Biochemist: The target is an arsenate reductase from an unclassified Psychromonas: MSRSSSLNVLFLCTGNSCRSQMAEGFANELKIPNVNFFSAGTEPQELNEIAVSVMQEVEIDISKHRSKTPLELGDIKFDFVFTVCDSANKACPAYFNDSTVICHLFDDPPFMAKGLNDTQDIMNCYRYVRDEIGVWIVALSNSILSENQRVLSQS

The starting binder is a nanobody, numbered sequentially along its chain: QVQLQESGGGLVQAGDSLRLSCAASGRTDDIDVMGWFRQAPGKEREFVAASVFVAYYADSVKGRFTISRNNAKNTVYLQMNSLKPEDTAVYYCVADPPSLDFSIYRPEDYAYWGQGTQVTVSS

Modelled complex:
Amino acid sequence: MSRSSSLNVLFLCTGNSCRSQMAEGFANELKIPNVNFFSAGTEPQELNEIAVSVMQEVEIDISKHRSKTPLELGDIKFDFVFTVCDSANKACPAYFNDSTVICHLFDDPPFMAKGLNDTQDIMNCYRYVRDEIGVWIVALSNSILSENQRVLSQS
Amino acid sequence: QVQLQESGGGLVQAGDSLRLSCAASGRTDDIDVMGWFRQAPGKEREFVAASVFVAYYADSVKGRFTISRNNAKNTVYLQMNSLKPEDTAVYYCVADPPSLDFSIYRPEDYAYWGQGTQVTVSS
Repeated sequence: MSRSSSLNVLFLCTGNSCRSQMAEGFANELKIPNVNFFSAGTEPQELNEIAVSVMQEVEIDISKHRSKTPLELGDIKFDFVFTVCDSANKACPAYFNDSTVICHLFDDPPFMAKGLNDTQDIMNCYRYVRDEIGVWIVALSNSILSENQRVLSQS
Repeated sequence: QVQLQESGGGLVQAGDSLRLSCAASGRTDDIDVMGWFRQAPGKEREFVAASVFVAYYADSVKGRFTISRNNAKNTVYLQMNSLKPEDTAVYYCVADPPSLDFSIYRPEDYAYWGQGTQVTVSS
């Protein structure tokens, strides 16, 4: 890279209220040197309080996270963009032409919870998707760490 | 290379509890997932539980089995309560440094396997 040797990774969904926020939360918890993690939404919505609650159950605090567009992140050049919902994948702007864009879809917890009345049944929809994202973030970190080491050794 | 050693299997009665242990040795700094599969005679290997950021369980064992991990000892434990005859199987410890296509539920995605420990639950 012409700048620092850091990698910039974006998790993109539509609302940036749940799935992409959980992904950012897990990724930041790994504390990988020289990799910066971000999240954004194409149509930002208020941070989902149930998502905050289920992440707190695994001792990751995302309560201070903000939903935002990619443009609000500023002039950041992303090496990887992961579209984590179908709408974000279809709406991914040409803005990311120089990024490696990878689709990895997760079920939508608010949609899964639609029509449920019991609090625990509702939370279980979010826990299920949280847990899928957590495993995926560990797998992603192994790939990013290998790529980061390869890029650094080539420079 | 990682080597996995299970212990704690045995013969118990239905309703009893049993605790399995699995100690990892070798290059354990590269292990992010540890877990358990089981195989009953004549059946395919079946996911039981895995430990990552959180614990994952097969539906058939939720509420009865608890996975826990001691990273200082590179050891994973499976506490099995309220055992049933259908829990009878060889239990295998598994571990992996996951790649992007990794699934916790697929036995073929795990690079490291223990020798197995027999659990037998009689009526």

How does it sit?

Structural biologist: Every structure here, and every rise, fall or tie in binding, is a computational estimate rather than a measurement. The nanobody lies mainly along a target helix that includes Asp131, Val135, Val138, Ala139 and Asn142. Its CDR2 and CDR3 supply mostly hydrophobic contacts, while Asp32 in CDR1 hydrogen-bonds to the target's Asn142. Each step alters the template, meaning the best design so far.

Biochemist: What does p.Leu100Trp do in CDR3?

Structural biologist: Computed binding goes down. The leucine rests against the target's Ala139, Leu140 and Ser143, whereas the tryptophan variant has no reliable pose. The large indole may not suit that spot.

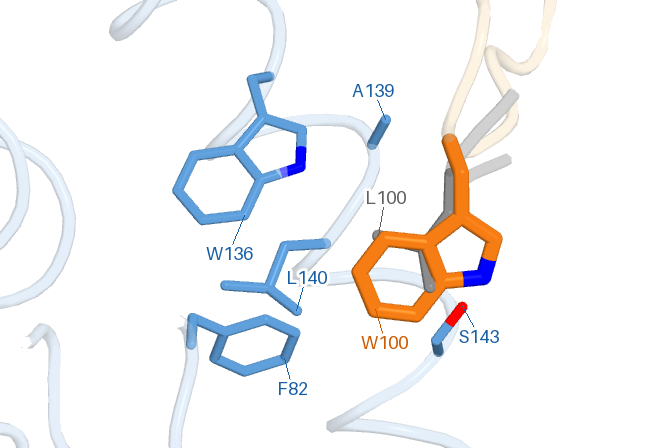
The change p.Leu100Trp near target Ala139, Leu140 and Ser143, with the old side chain gray, the new one orange and target residues blue. In every panel, a dashed line is a polar contact in that particular model; a bond that most other predictions lack is treated as absent in the text.

Biochemist: And p.Phe102Ile, in the same loop?

Structural biologist: It sends computed binding down. The phenylalanine lies on the target's Val135, and with isoleucine the complex cannot be placed with confidence. Both are hydrophobic, so the ring's shape or reach may matter.

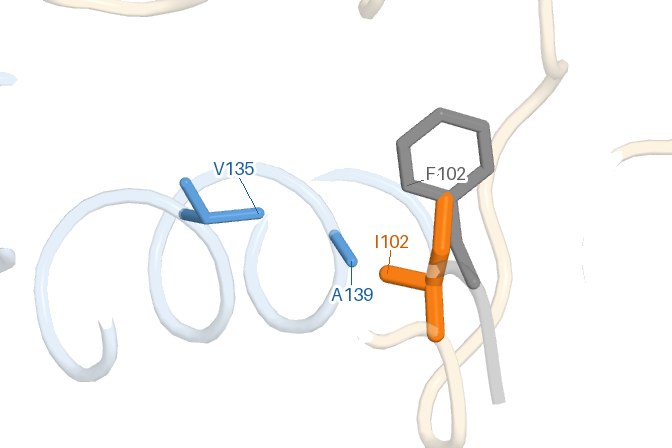
The change p.Phe102Ile beside target Val135 and Ala139.

Biochemist: What about p.Tyr56Glu in CDR2?

Structural biologist: Computed binding goes down here too. The tyrosine covers the target's Asp131 and Val135. Glutamate yields no trustworthy pose, perhaps because a charged group is hard to accommodate against this surface.

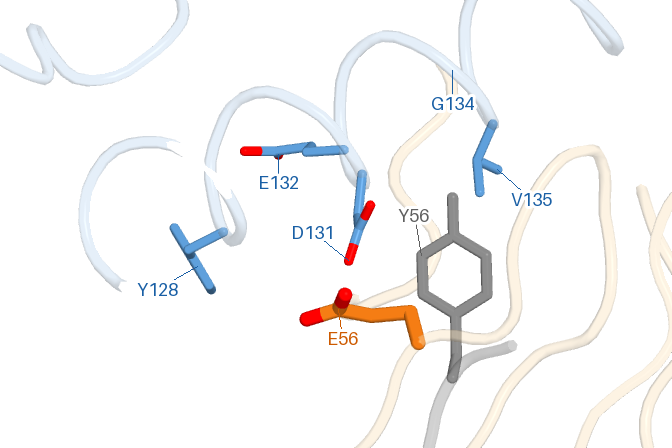
The change p.Tyr56Glu near target Asp131 and Val135.

Biochemist: How does p.Ser99Pro fare in CDR3?

Structural biologist: Down goes computed binding. The serine only grazes the target's Ala139, and the proline variant's placement is uncertain. So little contact explains little, though a second consecutive proline could constrain the loop.

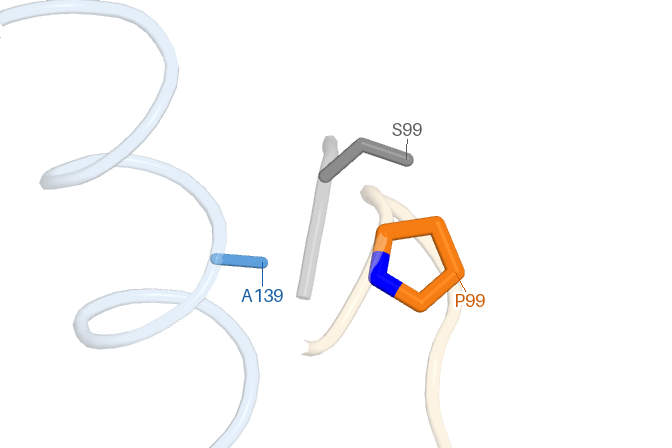
The change p.Ser99Pro beside target Ala139.

Biochemist: Suppose p.Val54Gly and p.Tyr56Val come together in CDR2?

Structural biologist: Computed binding goes up, and this becomes the template. Val54 sat against the target's Val58, which the glycine hardly reaches. Val56 keeps the tyrosine's contact with target Asp131 but not Val135, and the binder's Val52 leaves target Val138. Lost contacts don't explain a gain. Smaller residues may let the loop settle better, but neither change can be credited alone.

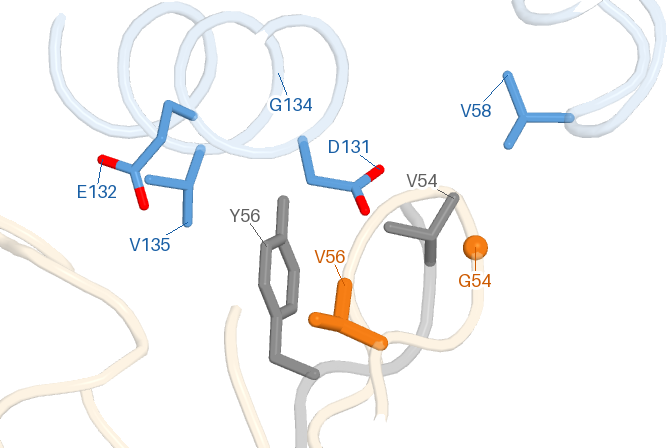
The changes p.Val54Gly and p.Tyr56Val near target Val58, Asp131 and Val135.

Biochemist: What comes of p.Phe53Tyr in CDR2 with p.Leu100Asp?

Structural biologist: Computed binding goes down sharply. In the template, Phe53 nestles among the target's Phe26, Glu29, Leu30, Gly134 and Val138, and Leu100 meets Ala139 and Leu140. The variant has no dependable pose. Both changes bring polar groups to largely nonpolar surfaces, a plausible cost that can't be divided between them.

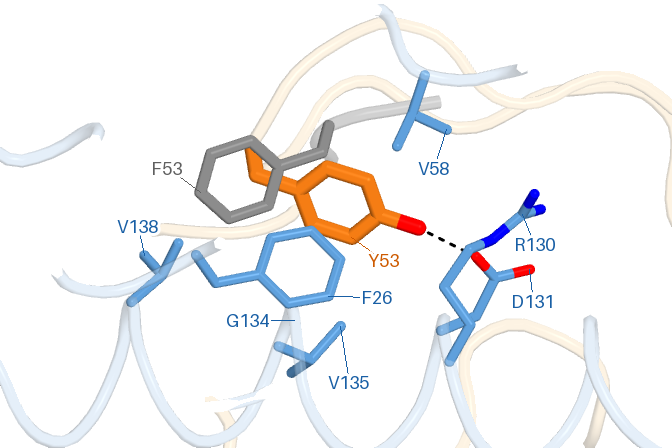
The change p.Phe53Tyr near target Phe26, Gly134 and Val138.

Biochemist: And p.Pro97Tyr with p.Pro98Leu in CDR3?

Structural biologist: Computed binding stays about level, so the template stands. Tyr97 leans on the target's Asn142, which the proline only brushed, and Leu98 meets the same target residues as Pro98: Val135, Val138 and Ala139. The prolines seem replaceable, although opposing effects could be cancelling.

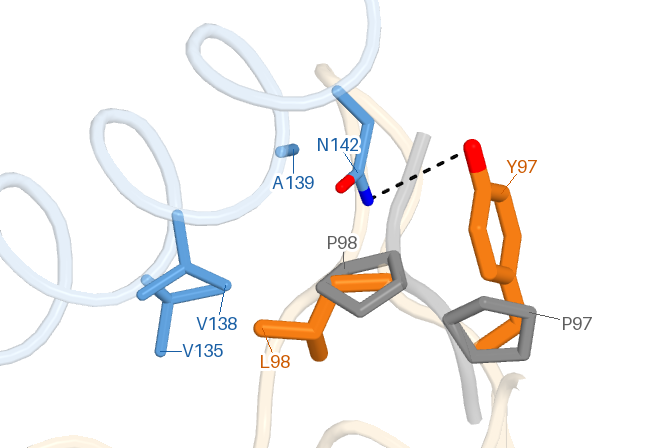
The changes p.Pro97Tyr and p.Pro98Leu near target Val135, Val138, Ala139 and Asn142.

Biochemist: Further along CDR3, what does p.Tyr105Trp give?

Structural biologist: A step down in computed binding. Both rings lie against the target's Tyr128, and tryptophan adds a hydrogen bond to target Glu132. The contacts don't account for the loss, and an extra hydrogen bond evidently guarantees nothing.

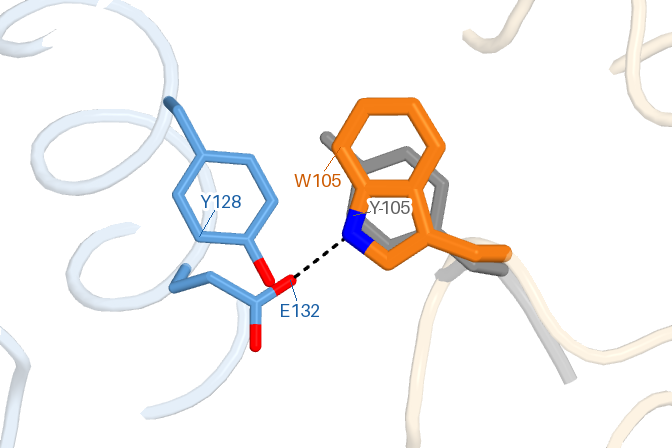
The change p.Tyr105Trp beside target Tyr128 and Glu132.

Biochemist: What if p.Leu100Phe is paired with p.Phe102Asn?

Structural biologist: Computed binding goes a long way down. The template's leucine covers target Ala139 and Leu140, and its phenylalanine covers Val135, but no convincing pose emerges for the variant. Extra bulk at 100, a polar amide replacing the ring at 102, or both could be responsible.

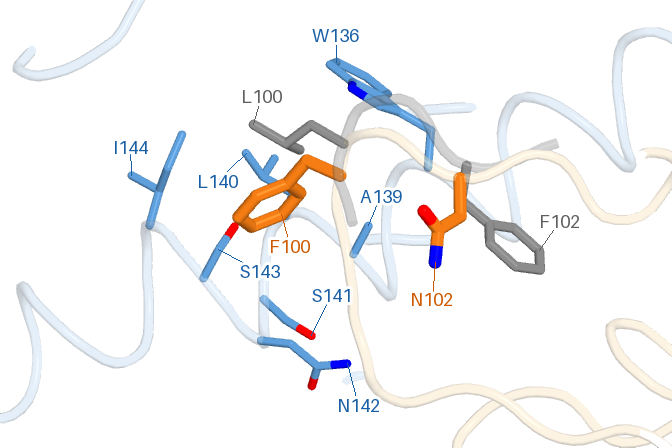
The changes p.Leu100Phe and p.Phe102Asn, laid onto the template's pose, near target Trp136, Ala139 and Leu140.

Biochemist: How about p.Leu100Glu with p.Tyr105Thr?

Structural biologist: With that pair, computed binding goes down. Glu100 loses the target's Leu140 and only skims Ala139, while Thr105 loses Tyr128 and finds no lasting partner. The binder's Phe53 gains target Ile60, and its Pro98 backbone hydrogen-bonds to target Asn142. Those additions apparently don't repay the lost packing, though either change could dominate.

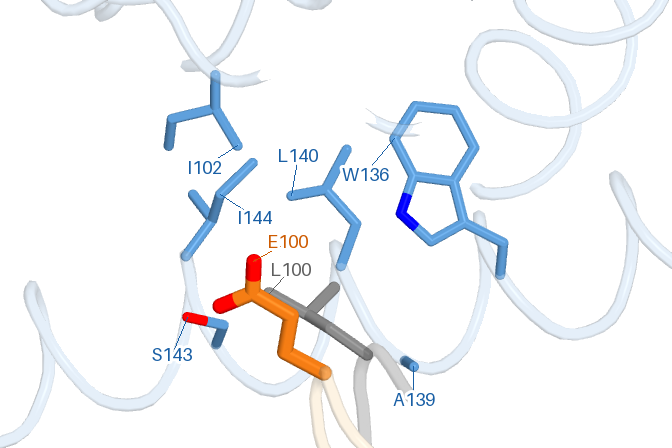
The change p.Leu100Glu near target Ala139 and Leu140.

Biochemist: What happens with p.Asp96Glu in CDR3?

Structural biologist: Computed binding goes down. Neither residue keeps in touch with the target, so contacts offer no explanation. The aspartate might help shape the loop.

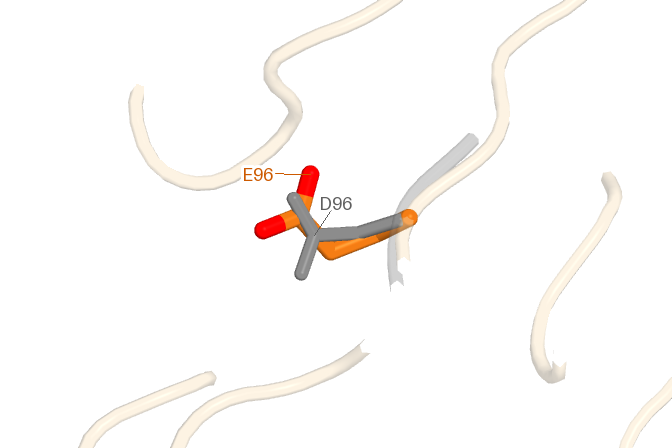
The change p.Asp96Glu, with no target residue close enough to be drawn.

Biochemist: And p.Tyr105Pro?

Structural biologist: It takes computed binding down steeply. The ring that rests on the target's Tyr128 is gone, and the pose becomes unreliable. Proline also restricts the backbone. Alongside the tryptophan and threonine variants, this suggests that tyrosine's particular size and shape suit the position.

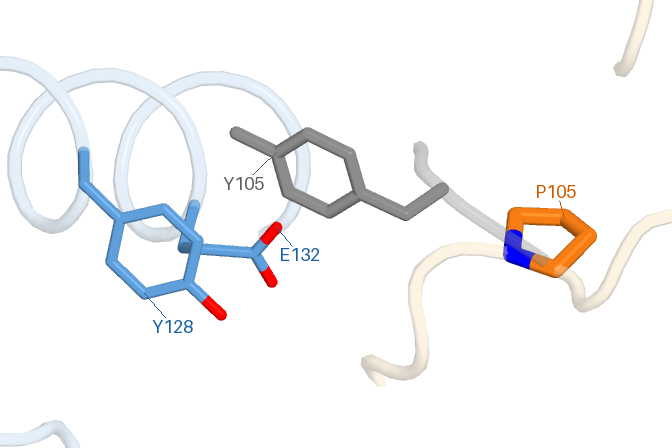
The change p.Tyr105Pro, laid onto the template's pose, near target Tyr128 and Glu132.

Biochemist: Back in CDR2, what does p.Val56Lys do?

Structural biologist: Computed binding goes far down. The valine touches the target's Asp131, so lysine might seem to offer a salt bridge, yet no credible pose results. Glutamate also lost ground here, which suggests that a flexible, charged side chain of either sign fits poorly.

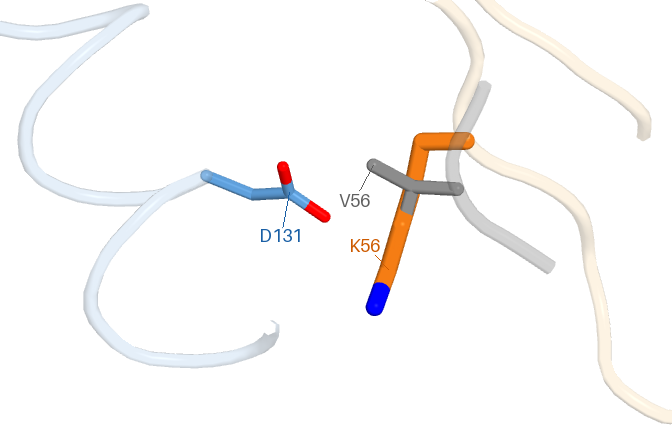
The change p.Val56Lys beside target Asp131.

Biochemist: What about p.Pro98Val alone?

Structural biologist: Up goes computed binding, and the change joins the template. Valine keeps the proline's contacts with target Val135 and Ala139 but drops Val138. The binder's Phe53 shifts from target Leu30 and Val138 toward Asp131 and Val135, and its Asp59 gains a hydrogen bond to target Asn124. The benefit may come from this wider reseating, with a compact hydrophobic residue still at 98.

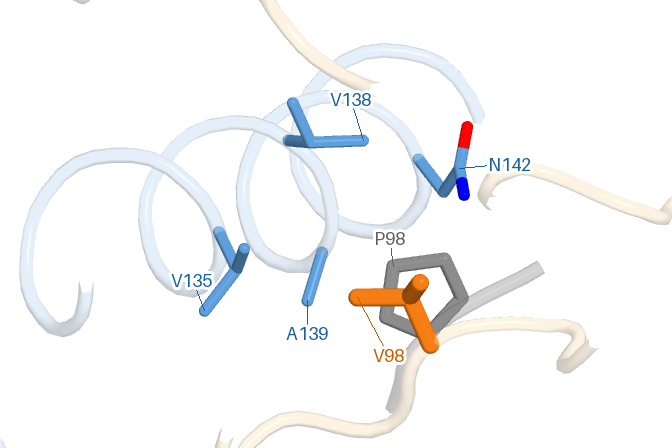
The change p.Pro98Val near target Val135, Val138 and Ala139.

Biochemist: How does p.Phe53Leu compare with that template?

Structural biologist: Computed binding goes down. Phenylalanine spans the target's Phe26, Val58, Asp131, Gly134 and Val135. Leucine keeps only Phe26 of those and turns to Leu30 and Val138. The binder's Val52 regains target Val138, but its Ile104 loses Val135. A flat ring probably fits better over Gly134, where the helix has no side chain.

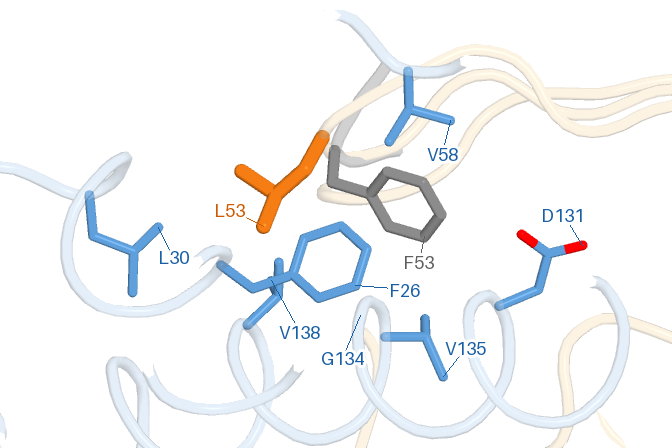
The change p.Phe53Leu near target Phe26, Leu30, Gly134 and Val138.

Biochemist: And p.Phe53Tyr together with p.Ser99Ala?

Structural biologist: That brings computed binding down. Tyrosine keeps most of the phenylalanine's contacts and hydrogen-bonds to the target's Asp131, but loses Val135. Ala99, like the serine, scarcely meets target Ala139. The hydroxyl may displace the ring, although the alanine could share the cost.

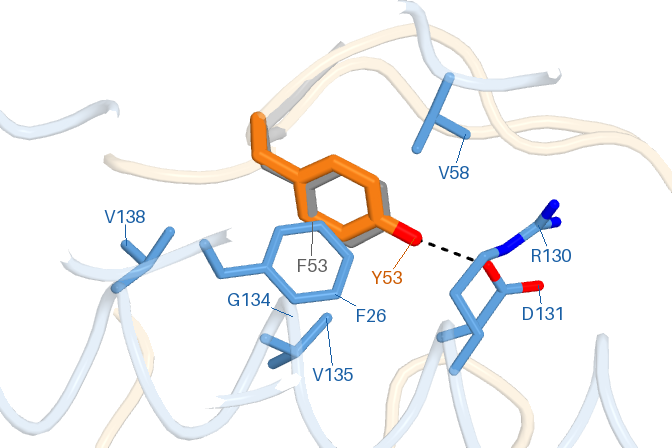
The change p.Phe53Tyr near target Asp131, Gly134 and Val135.

Biochemist: In CDR1, what does p.Asp32Glu do?

Structural biologist: Computed binding goes up, making this the new template. Both acids lie against the target's Val138 and hydrogen-bond to Asn142. With the partners unchanged, the reason is unclear, but the extra methylene may allow a more comfortable geometry.

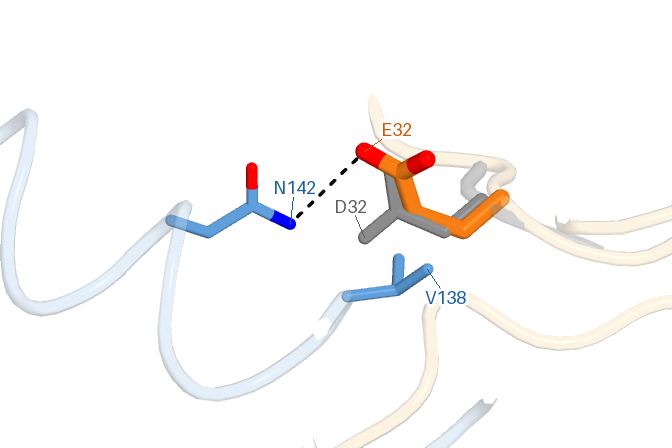
The change p.Asp32Glu beside target Val138 and Asn142.

Biochemist: What does p.Phe53Leu do with Glu32 in place?

Structural biologist: Again computed binding goes down. Leucine trades the target's Asp131, Gly134 and Val135 for Leu30 and Val138, keeping Phe26. The repeat supports the inference that this site prefers a flat ring.

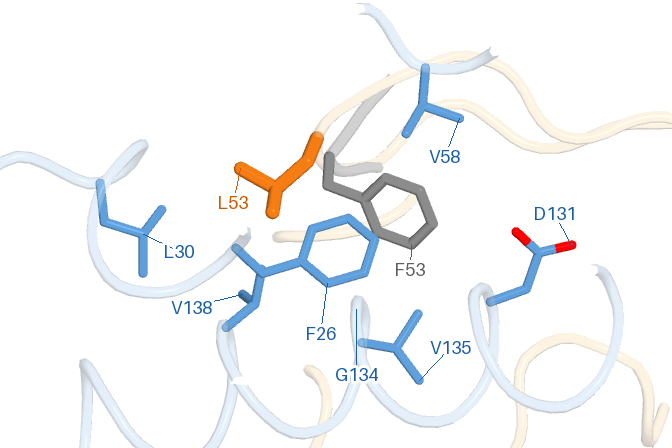
The change p.Phe53Leu near target Phe26, Leu30, Gly134 and Val135.

Biochemist: Which design comes out best overall?

Structural biologist: The one carrying p.Asp32Glu, p.Val54Gly, p.Tyr56Val and p.Pro98Val: QVQLQESGGGLVQAGDSLRLSCAASGRTDDIEVMGWFRQAPGKEREFVAASVFGAVYADSVKGRFTISRNNAKNTVYLQMNSLKPEDTAVYYCVADPVSLDFSIYRPEDYAYWGQGTQVTVSS

Its computed binding is far above that of the start, though the predicted interface is only moderately confident.

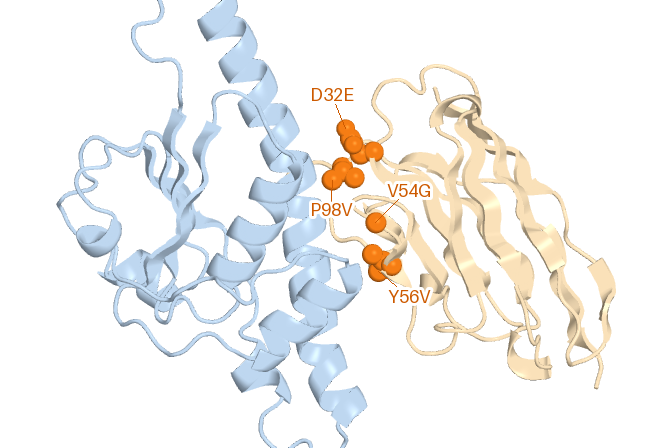
The whole final complex, with the target pale blue, the binder pale orange and side chains that differ from the start as orange spheres.

Biochemist: So what does this target want from a binder?

Structural biologist: The predictions favor close hydrophobic cover of its helix, with the binder's Val52, Phe53, Val98, Phe102 and Ile104 gathered around target Val135. They favor phenylalanine at 53 and 102, a compact valine at 98, and leucine at 100 against target Ala139 and Leu140. Glycine at 54 and valine at 56 are favored as a pair.

Polar contacts border that patch. The binder's Glu32 hydrogen-bonds to target Asn142, Ser103 to Glu132, and Tyr105 to Asp131 while also resting on Tyr128. The binder's framework Lys62 lies near the like-charged target Arg127, a possible liability that remains untested.

The predictions argue against charge at 56, proline at 99 or 105, tryptophan at 100 or 105, and lengthening Asp96. Acids at 100 and tyrosine at 53 also look unfavorable, though they appear only in paired changes. Throughout, they favor side chains that fit over ones that merely add bulk or a hydrogen bond.